# Lecture Notes: Binder Replacements Against a Peroxiredoxin

The target is a thioredoxin-dependent peroxiredoxin from Tremellomycetes, and the sequence shown may be one domain of it.

Target sequence: MTHPLIGKPAPQLELPSVPDGGPYKLPIGEKPIALFFFPKAGSKGCTMEACSFRDAQNENVTFKRHPGLTVVGISSDSTEKQQIFADQHSLPYPLISDVDSKAREAYQVDKAFLGLSQGRSTFFIDSKGTIKGVCDKMLDYSAHVKFVEKMLIEIE

Starting binder, a nanobody numbered sequentially along the chain: QVQLVESGGGSVQAGGSLRLSCAASGQTSSIAFMGWFRQAPGKEREGVAALLRFDGVTYYADSVKGRFTVSLDNAKNTVYLQMNSLKPEDTALYYCAAATVSSGSVSREKGIPYWGQGTQVTVSA

Predicted complex (target, then binder):
Amino acid sequence: MTHPLIGKPAPQLELPSVPDGGPYKLPIGEKPIALFFFPKAGSKGCTMEACSFRDAQNENVTFKRHPGLTVVGISSDSTEKQQIFADQHSLPYPLISDVDSKAREAYQVDKAFLGLSQGRSTFFIDSKGTIKGVCDKMLDYSAHVKFVEKMLIEIE
Amino acid sequence: QVQLVESGGGSVQAGGSLRLSCAASGQTSSIAFMGWFRQAPGKEREGVAALLRFDGVTYYADSVKGRFTVSLDNAKNTVYLQMNSLKPEDTALYYCAAATVSSGSVSREKGIPYWGQGTQVTVSA
Repeated sequence: MTHPLIGKPAPQLELPSVPDGGPYKLPIGEKPIALFFFPKAGSKGCTMEACSFRDAQNENVTFKRHPGLTVVGISSDSTEKQQIFADQHSLPYPLISDVDSKAREAYQVDKAFLGLSQGRSTFFIDSKGTIKGVCDKMLDYSAHVKFVEKMLIEIE
Repeated sequence: QVQLVESGGGSVQAGGSLRLSCAASGQTSSIAFMGWFRQAPGKEREGVAALLRFDGVTYYADSVKGRFTVSLDNAKNTVYLQMNSLKPEDTALYYCAAATVSSGSVSREKGIPYWGQGTQVTVSA
């Protein structure tokens, strides 16, 4: 199943974030971006996913070949909850607070389980601002970092 | 692969209770999600309640919160739906469903790989 935005310009976002505390504007058209939507800060699955991106930035050979890659996390949690989450796990990348679901609507992130849960999706946006791929594996938390690794190899 | 068999459906008057069971068999160690879905005549199938095995997180539709409880007996590979304070609008065919870690998007019915045959719940006024 193909996400409708693959091959299209990434929607611009400027939303509250941590650690900055103010609006964060995605660097669309400037750098490759891994934008990962996660359901809820502090859950085990979201923690494993967020920590795997942190660890990949530090240790993954493919990520290290692409130091310009911008990793950004996003959920419907408040900036206060996002900051606690980032501090507890030493997350080195921004977290965007999408409390009104504006970003989820713009990126067409479907809910999971026929509407019972917010979805989990990772978008790879190339340096020209085009969405090159989407990973929507809800239950495979490691699949999202592997997806970004694959996308980085493909743009080399 | 995985087979799901529901039981516990039936007829009950409004205000009553029923407990649904769904026994999973086959390659059950790969199951990461189990949930309950329902379809009333002429309506789309909708999510009712779900449970993630990894961290025990539960989800409920707004229409059933406070009345329904999903739970899992790992030893029996059986998920339950305790339905209290039943209303006529809860009348539907109730399906058990499951997905694995390797499952893709589980946002649509086609994305959920394992379904039971359904058990009827009828709530009379």

All structures and outcomes below are computed, not measured, and real binding may differ.

## 1. Glutamate in place of Gly111

Gly111 sits in the binder's CDR3 and makes no steady contact with the target. The replacement adds a long, negatively charged side chain where there was none.

This replacement is predicted to boost binding, and it is carried forward into the parent. Glu111 makes no steady target contact either. The changes appear nearby: the binder's Ser107 gains a side-chain hydrogen bond to the backbone of the target's Lys111 and a backbone-backbone one with its Leu114, while Val106 loses its packing on the target's Met138. The contacts don't show how Glu111 brings this about.

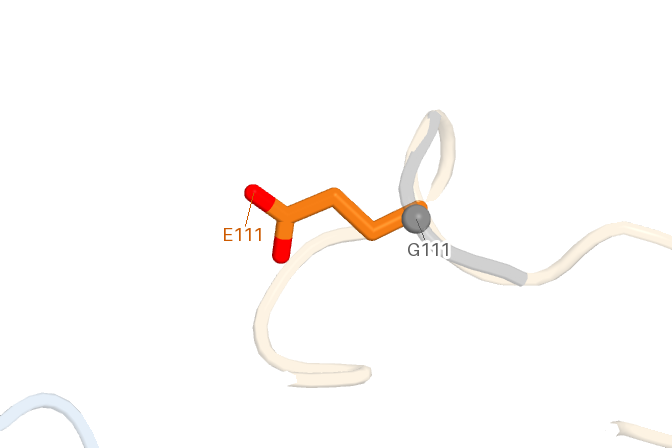
Close-up of glutamate (orange) in place of the binder's Gly111 (gray), with no target residue (blue) close enough to be drawn. Here and below, any dashes link polar atoms that lie close in one sampled model; the discussion ignores those that don't recur across predictions.

## 2. Leucine in place of Val106

Val106, also in CDR3, packs on the target's Phe113 and shares a backbone-backbone hydrogen bond with it. Leucine keeps the hydrophobic character and is slightly larger.

Binding is again predicted to be boosted, so the parent now carries both Glu111 and Leu106. The new side chain keeps both contacts with Phe113 and adds packing on the target's Leu139. Elsewhere, the binder's Gly47 gains a backbone-backbone hydrogen bond with the target's Leu114, while Ala32 and Phe33 lose their packing on Leu139 and Phe54 loses its packing on Tyr141. A likely reason for the gain is the extra hydrophobic surface at position 106.

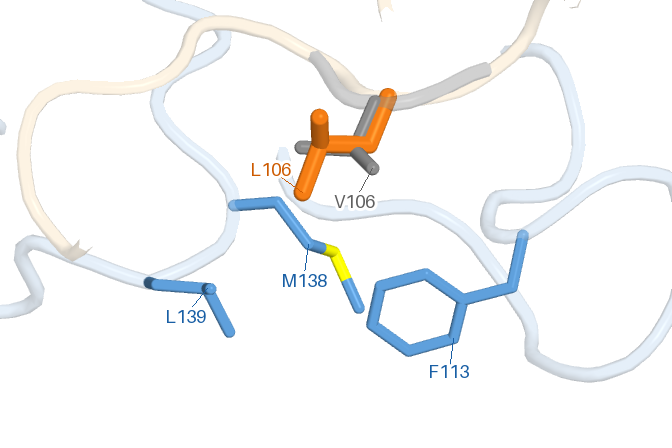
Close-up of leucine in place of the binder's Val106, with the target's Phe113, Met138 and Leu139.

## 3. Tryptophan in place of Leu106

In the parent, Leu106 packs on the target's Phe113 and Leu139 and holds the backbone hydrogen bond with Phe113. Tryptophan is also largely hydrophobic, but much bulkier and aromatic.

The replacement is predicted to diminish binding severely, and the parent is kept. Trp106 still packs on both target residues, and its backbone now bonds with Leu114 as well as Phe113. Around it, the binder's Leu52, Ser105 and Ile112 gain contacts, but Arg45 loses its packing on the target's Leu114 and Gly104 its backbone hydrogen bond with Met138. The ring may simply be too large for this spot.

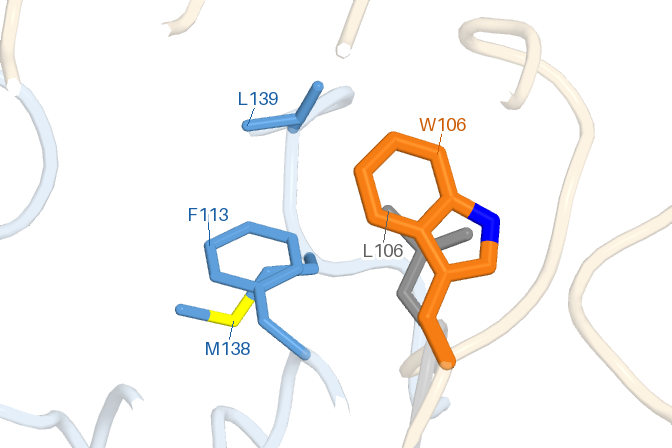
Close-up of tryptophan in place of the binder's Leu106, with the target's Phe113, Met138 and Leu139.

## 4. Alanine in place of Val101

Val101 lies in CDR3 and packs on the target's Asp140. Alanine trims the side chain while leaving it nonpolar.

Predicted binding is essentially unchanged, and the parent stays as it was. Ala101 packs on the target's Leu139 instead of Asp140, while the binder's Leu52 also reaches Leu139 and Phe54 packs on Tyr141. These new contacts may offset the smaller side chain.

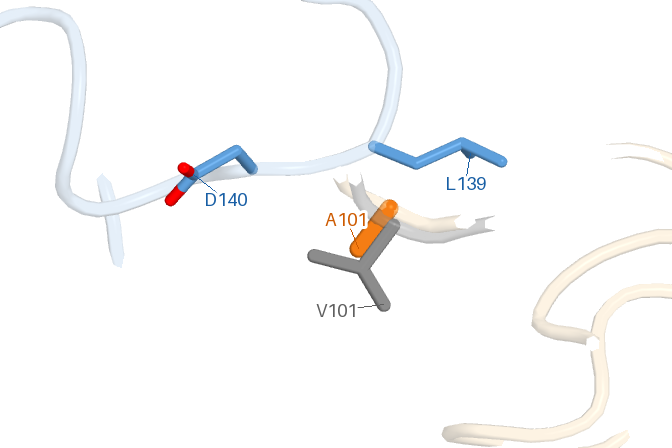
Close-up of alanine in place of the binder's Val101, with the target's Leu139 and Asp140.

## 5. Tyrosine in place of Leu52

Leu52, in CDR2, rests only lightly against the target's Phe113, Leu139 and Tyr141. Tyrosine brings an aromatic ring and a hydroxyl group.

The model expects this to diminish binding, so the parent keeps Leu52. Yet Tyr52 packs more firmly than leucine did on Leu139 and Tyr141. The contacts alone don't explain the loss, a reminder that more packing need not mean stronger predicted binding.

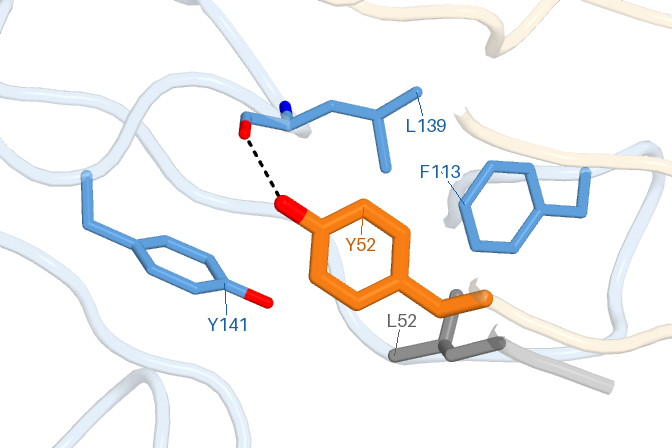
Close-up of tyrosine in place of the binder's Leu52, with the target's Phe113, Leu139 and Tyr141.

## 6. Glutamine in place of Ser107

Ser107 is a small polar CDR3 residue lying loosely along the target's loop from Asp110 to Leu114. Glutamine is longer and still uncharged.

No real change in binding is predicted, and the parent is retained. Gln107 packs on the target's Asp110 and its side chain hydrogen-bonds to that residue's backbone. The added contact seems to bring little, perhaps because this polar side chain gives up contact with water to make it.

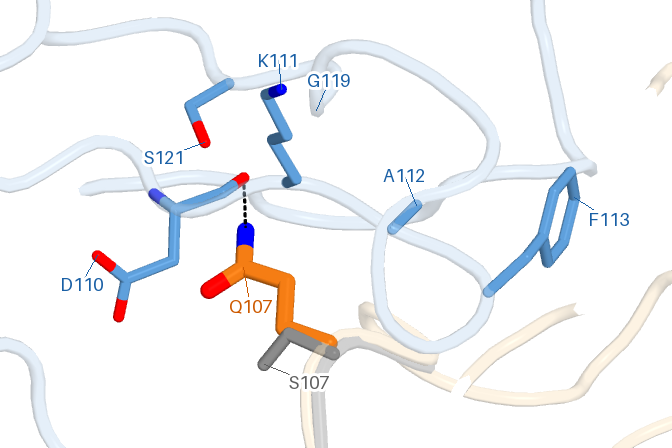
Close-up of glutamine in place of the binder's Ser107, with the target's Asp110, Lys111, Ala112, Phe113, Gly119 and Ser121.

## 7. Glutamate in place of Gly104

Gly104, in CDR3, meets the target through a backbone-backbone hydrogen bond with Met138. Glutamate introduces a negative charge close to the target's Lys137.

This one is predicted to diminish binding, and the parent keeps its glycine. Glu104 does form a salt bridge with Lys137 and packs on it, and the backbone bond with Met138 survives. On contacts alone it should look better. One possible cost is the target's Asp136, a nearby residue of like charge.

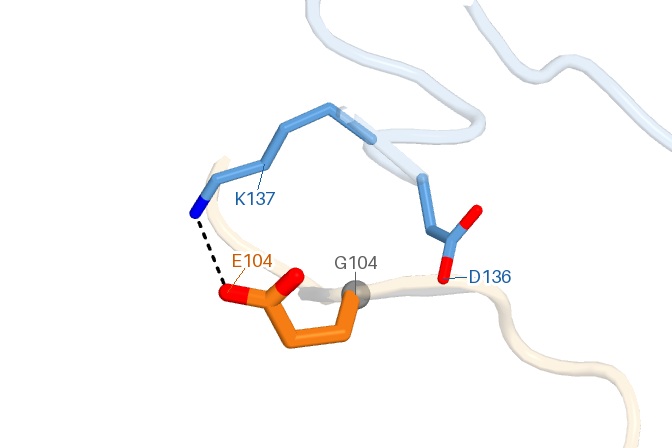
Close-up of glutamate in place of the binder's Gly104, with the target's Asp136 and Lys137.

## 8. Alanine in place of Ser105

The CDR3 residue Ser105 packs on the target's Asp136. Alanine is similar in size but lacks the hydroxyl.

Predicted binding holds steady, and the parent is not altered. Ala105 still packs on Asp136 and gains a backbone-backbone hydrogen bond with it. The serine hydroxyl therefore seems dispensable here.

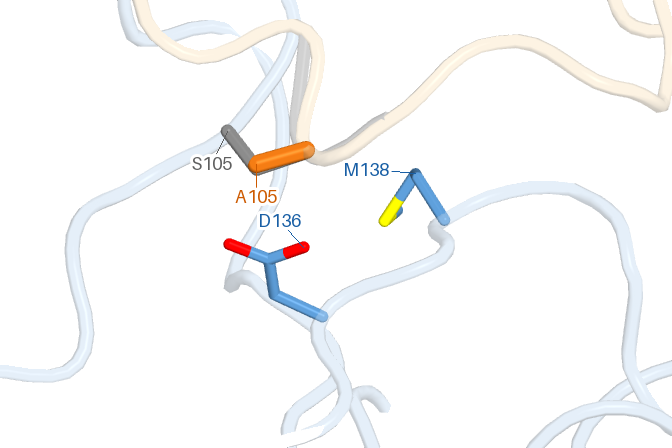
Close-up of alanine in place of the binder's Ser105, with the target's Asp136 and Met138.

## 9. Lysine in place of Ser107

Position 107 returns, with Ser107 again lying loosely along the target's Asp110 to Leu114. Lysine adds length and a positive charge, with acidic residues of the target nearby.

The model sees no meaningful effect on binding, and Ser107 remains in the parent. Lys107 packs on the target's Asp110, hydrogen-bonds to Ser121 and forms a salt bridge with Asp136. Shedding water from the charged groups may cancel much of what these contacts offer.

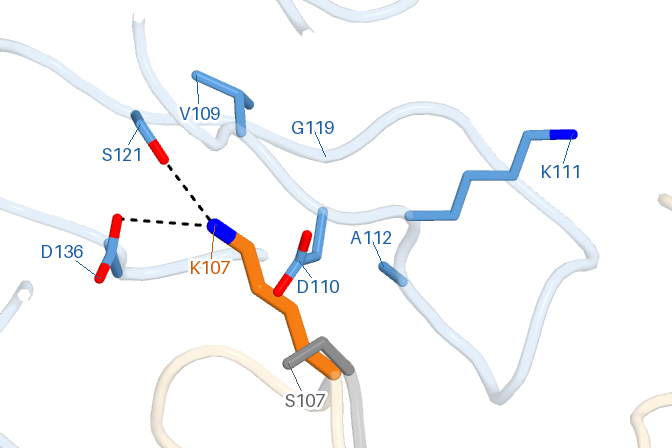
Close-up of lysine in place of the binder's Ser107, with the target's Val109, Asp110, Lys111, Ala112, Gly119, Ser121 and Asp136.

## 10. Tyrosine in place of Phe33

Phe33, in CDR1, packs on the target's Phe113. Tyrosine keeps the aromatic ring and adds a hydroxyl.

The replacement is predicted to diminish binding, and the parent keeps phenylalanine. Tyr33 still packs on Phe113. Nearby, the binder's Ala32 gains packing on the target's Leu139 and Ala50 on Phe113, but Gly47 loses its backbone hydrogen bond with Leu114 and Val101 its packing on Asp140. The added polarity may suit this hydrophobic contact poorly.

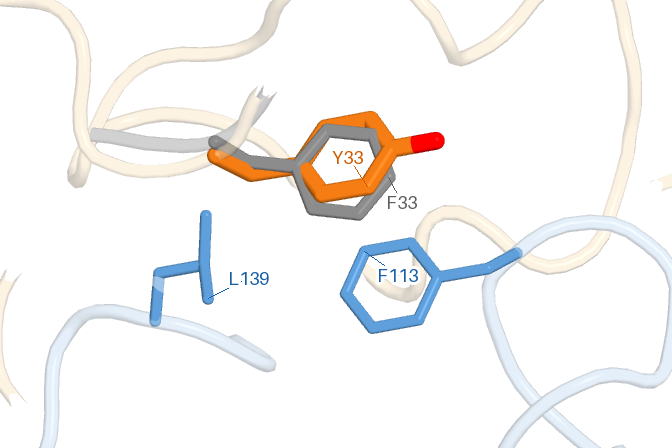
Close-up of tyrosine in place of the binder's Phe33, with the target's Phe113 and Leu139.

## 11. Serine in place of Ala32

Ala32, next door in CDR1, makes only slight contact with the target's Leu139. Serine is nearly the same size but polar.

Binding is predicted to stay about level, and the parent carries on unchanged. Ser32 has the same slight contact with Leu139. With so little contact at stake, a small change in polarity may matter little.

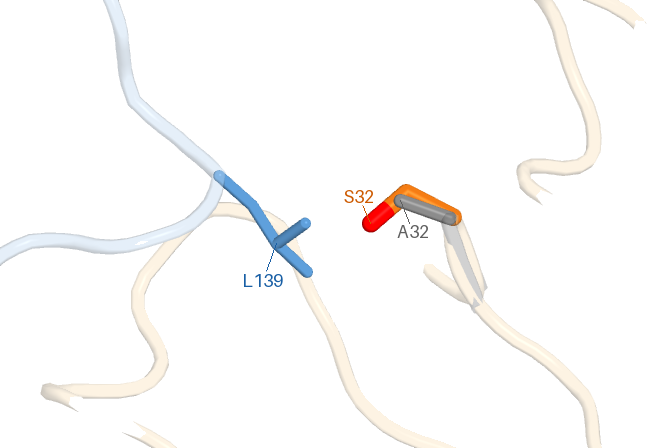
Close-up of serine in place of the binder's Ala32, with the target's Leu139.

## 12. Threonine in place of Ser107

Here Ser107, loosely placed against the target's Asp110 to Leu114, gives way to threonine, which keeps the hydroxyl and adds a methyl group.

The predicted effect on binding is negligible, and the parent stands. Thr107 packs on the target's Asp110 and Lys111. As with glutamine and lysine, firmer contact at this position brings no clear predicted gain.

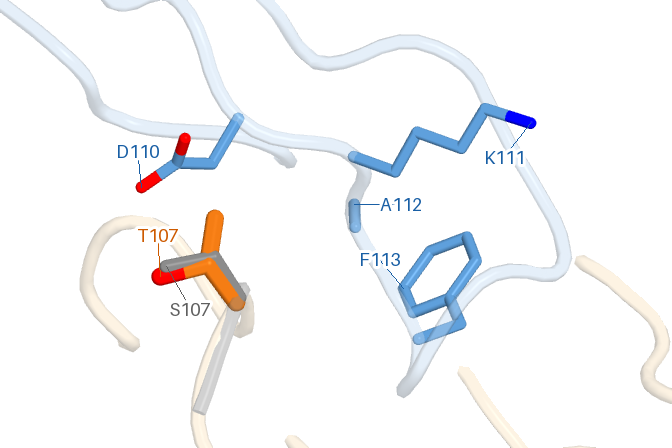
Close-up of threonine in place of the binder's Ser107, with the target's Asp110, Lys111, Ala112 and Phe113.

## 13. Aspartate in place of Ser103

Ser103, in CDR3, lies at the margin of the target's Lys137 and Met138. Aspartate puts a negative charge near that lysine.

Predicted binding doesn't move appreciably, and the parent is kept. Asp103 has the same marginal contacts as serine and forms no salt bridge with Lys137. Opposite charges in the same neighborhood do not guarantee a pairing.

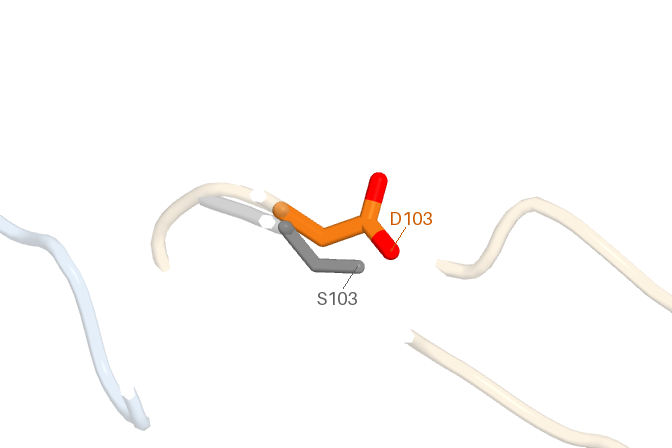
Close-up of aspartate in place of the binder's Ser103, with no target residue close enough to be drawn.

## 14. Glutamate in place of Leu106

Leu106 packs on the target's Phe113 and Leu139 and shares a backbone-backbone hydrogen bond with Phe113. Glutamate swaps a hydrophobic side chain for a charged one.

A large drop in binding is predicted, and the parent keeps leucine. The whole binder shifts on the target, and Glu106 is left with only a slight contact to Lys137. The binder's Phe37, Asp55 and Ser107 find new contacts, but Gly47, Ser102 and Gly104 each lose a backbone hydrogen bond to the target. A charge probably cannot replace leucine against Phe113 and Leu139.

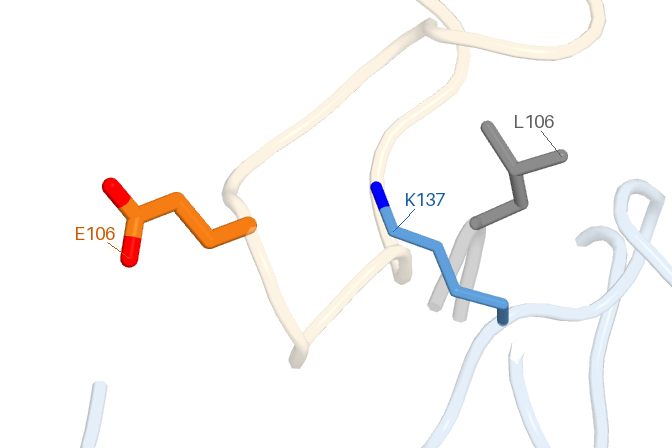
Close-up of glutamate in place of the binder's Leu106, the old binder laid onto the new pose, with the target's Lys137.

## 15. Tyrosine in place of Leu106

The same leucine, with the same contacts to the target's Phe113 and Leu139, is now replaced by tyrosine, which is aromatic, larger and partly polar.

This too is predicted to diminish binding sharply, so Leu106 stays in the parent. Tyr106 keeps the packing on both target residues and the backbone bond with Phe113, and the binder's Ile112 gains packing on Leu114. The listed contacts hide the problem. Excess size is a plausible cause, as it is for tryptophan.

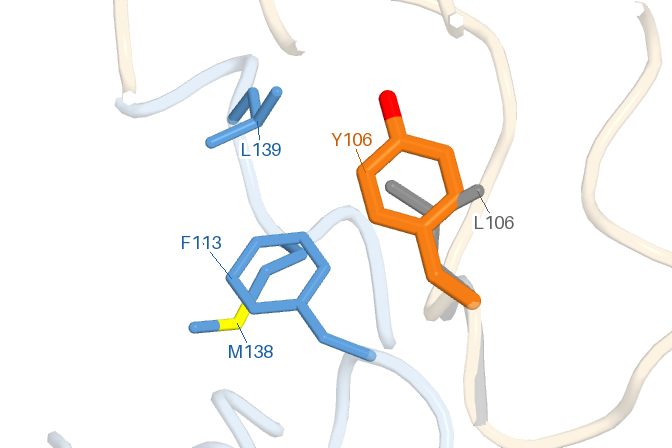
Close-up of tyrosine in place of the binder's Leu106, with the target's Phe113, Met138 and Leu139.

## 16. Glutamate in place of Asp55

Asp55, in CDR2, packs on the target's Lys44. Glutamate has the same charge on a longer side chain.

Binding is predicted to be much the same, and the parent retains aspartate. Glu55 still packs on Lys44, and it also packs on and hydrogen-bonds to the target's Tyr141. Keeping the negative charge beside Lys44 may be why the swap is tolerated.

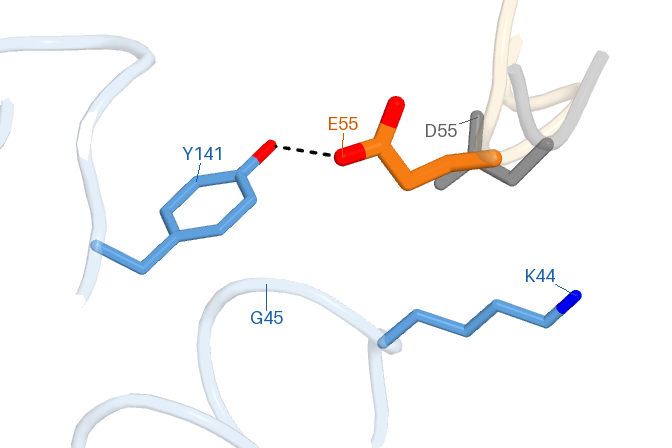
Close-up of glutamate in place of the binder's Asp55, with the target's Lys44, Gly45 and Tyr141.

## 17. Lysine in place of Arg108

Arg108, in CDR3, makes slight contact with the target's Met1 and Leu114. Lysine preserves the positive charge.

The model predicts no notable shift in binding, and the parent is unchanged. Lys108 makes slight contact with Asp110 and Leu114 instead. Like charge and light contact both fit a neutral result.

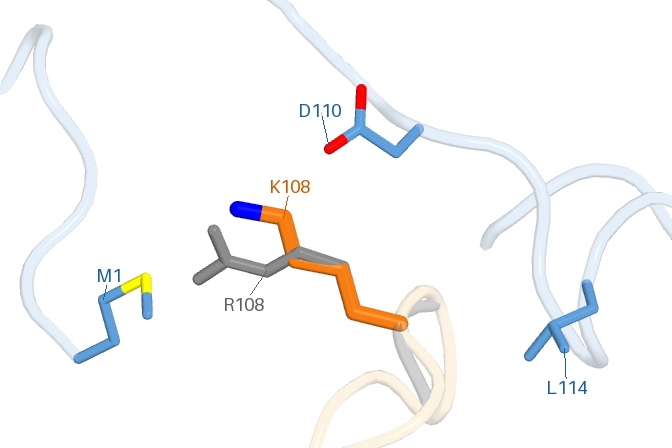
Close-up of lysine in place of the binder's Arg108, with the target's Met1, Asp110 and Leu114.

## 18. Serine in place of Thr100

Thr100, in CDR3, only grazes the target's Leu139. Serine drops a methyl group and keeps the hydroxyl.

Predicted binding is effectively the same, and the parent is left alone. Ser100 grazes Leu139 just as threonine did, so little seems to depend on the lost methyl.

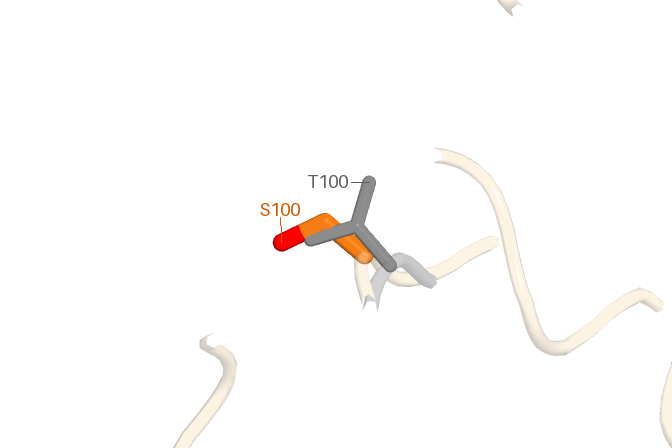
Close-up of serine in place of the binder's Thr100, with no target residue close enough to be drawn.

## The best design

The overall best is the parent set in the second trial, which differs from the starting binder by Glu111 and Leu106. It is predicted to bind better than the start.

Final binder sequence: QVQLVESGGGSVQAGGSLRLSCAASGQTSSIAFMGWFRQAPGKEREGVAALLRFDGVTYYADSVKGRFTVSLDNAKNTVYLQMNSLKPEDTALYYCAAATVSSGSLSREKEIPYWGQGTQVTVSA

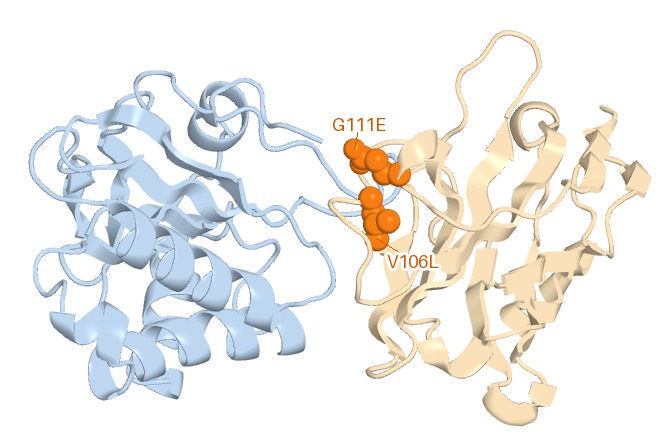
The whole final complex, with the target in pale blue, the binder in pale orange and the side chains that differ from the start as orange spheres.

## What this target wants from a binder

The predictions favor a hydrophobic center built around the target's Phe113 and Leu139. Binder position 106 is the most sensitive one tried: it wants a medium-sized hydrophobic side chain. Leucine is favored over valine, while tryptophan, tyrosine and glutamate all cost heavily. Position 33 favors phenylalanine over tyrosine, and position 52 leucine over tyrosine, though the reason at 52 is unclear.

At position 104, glycine is favored over glutamate, even though glutamate gains a salt bridge. Position 111 favors glutamate over glycine, for reasons the contacts don't reveal.

Other positions are forgiving of the changes tried. Position 107 accepts serine, glutamine, lysine or threonine, and position 55 accepts either acidic residue near the target's Lys44. Small changes at 32, 100, 101, 103, 105 and 108 also make little predicted difference.

The main things to avoid are bulk or charge at 106 and an added hydroxyl at 33. It is also unwise to judge a replacement by its new contacts alone: several here gain packing, hydrogen bonds or salt bridges with no predicted benefit.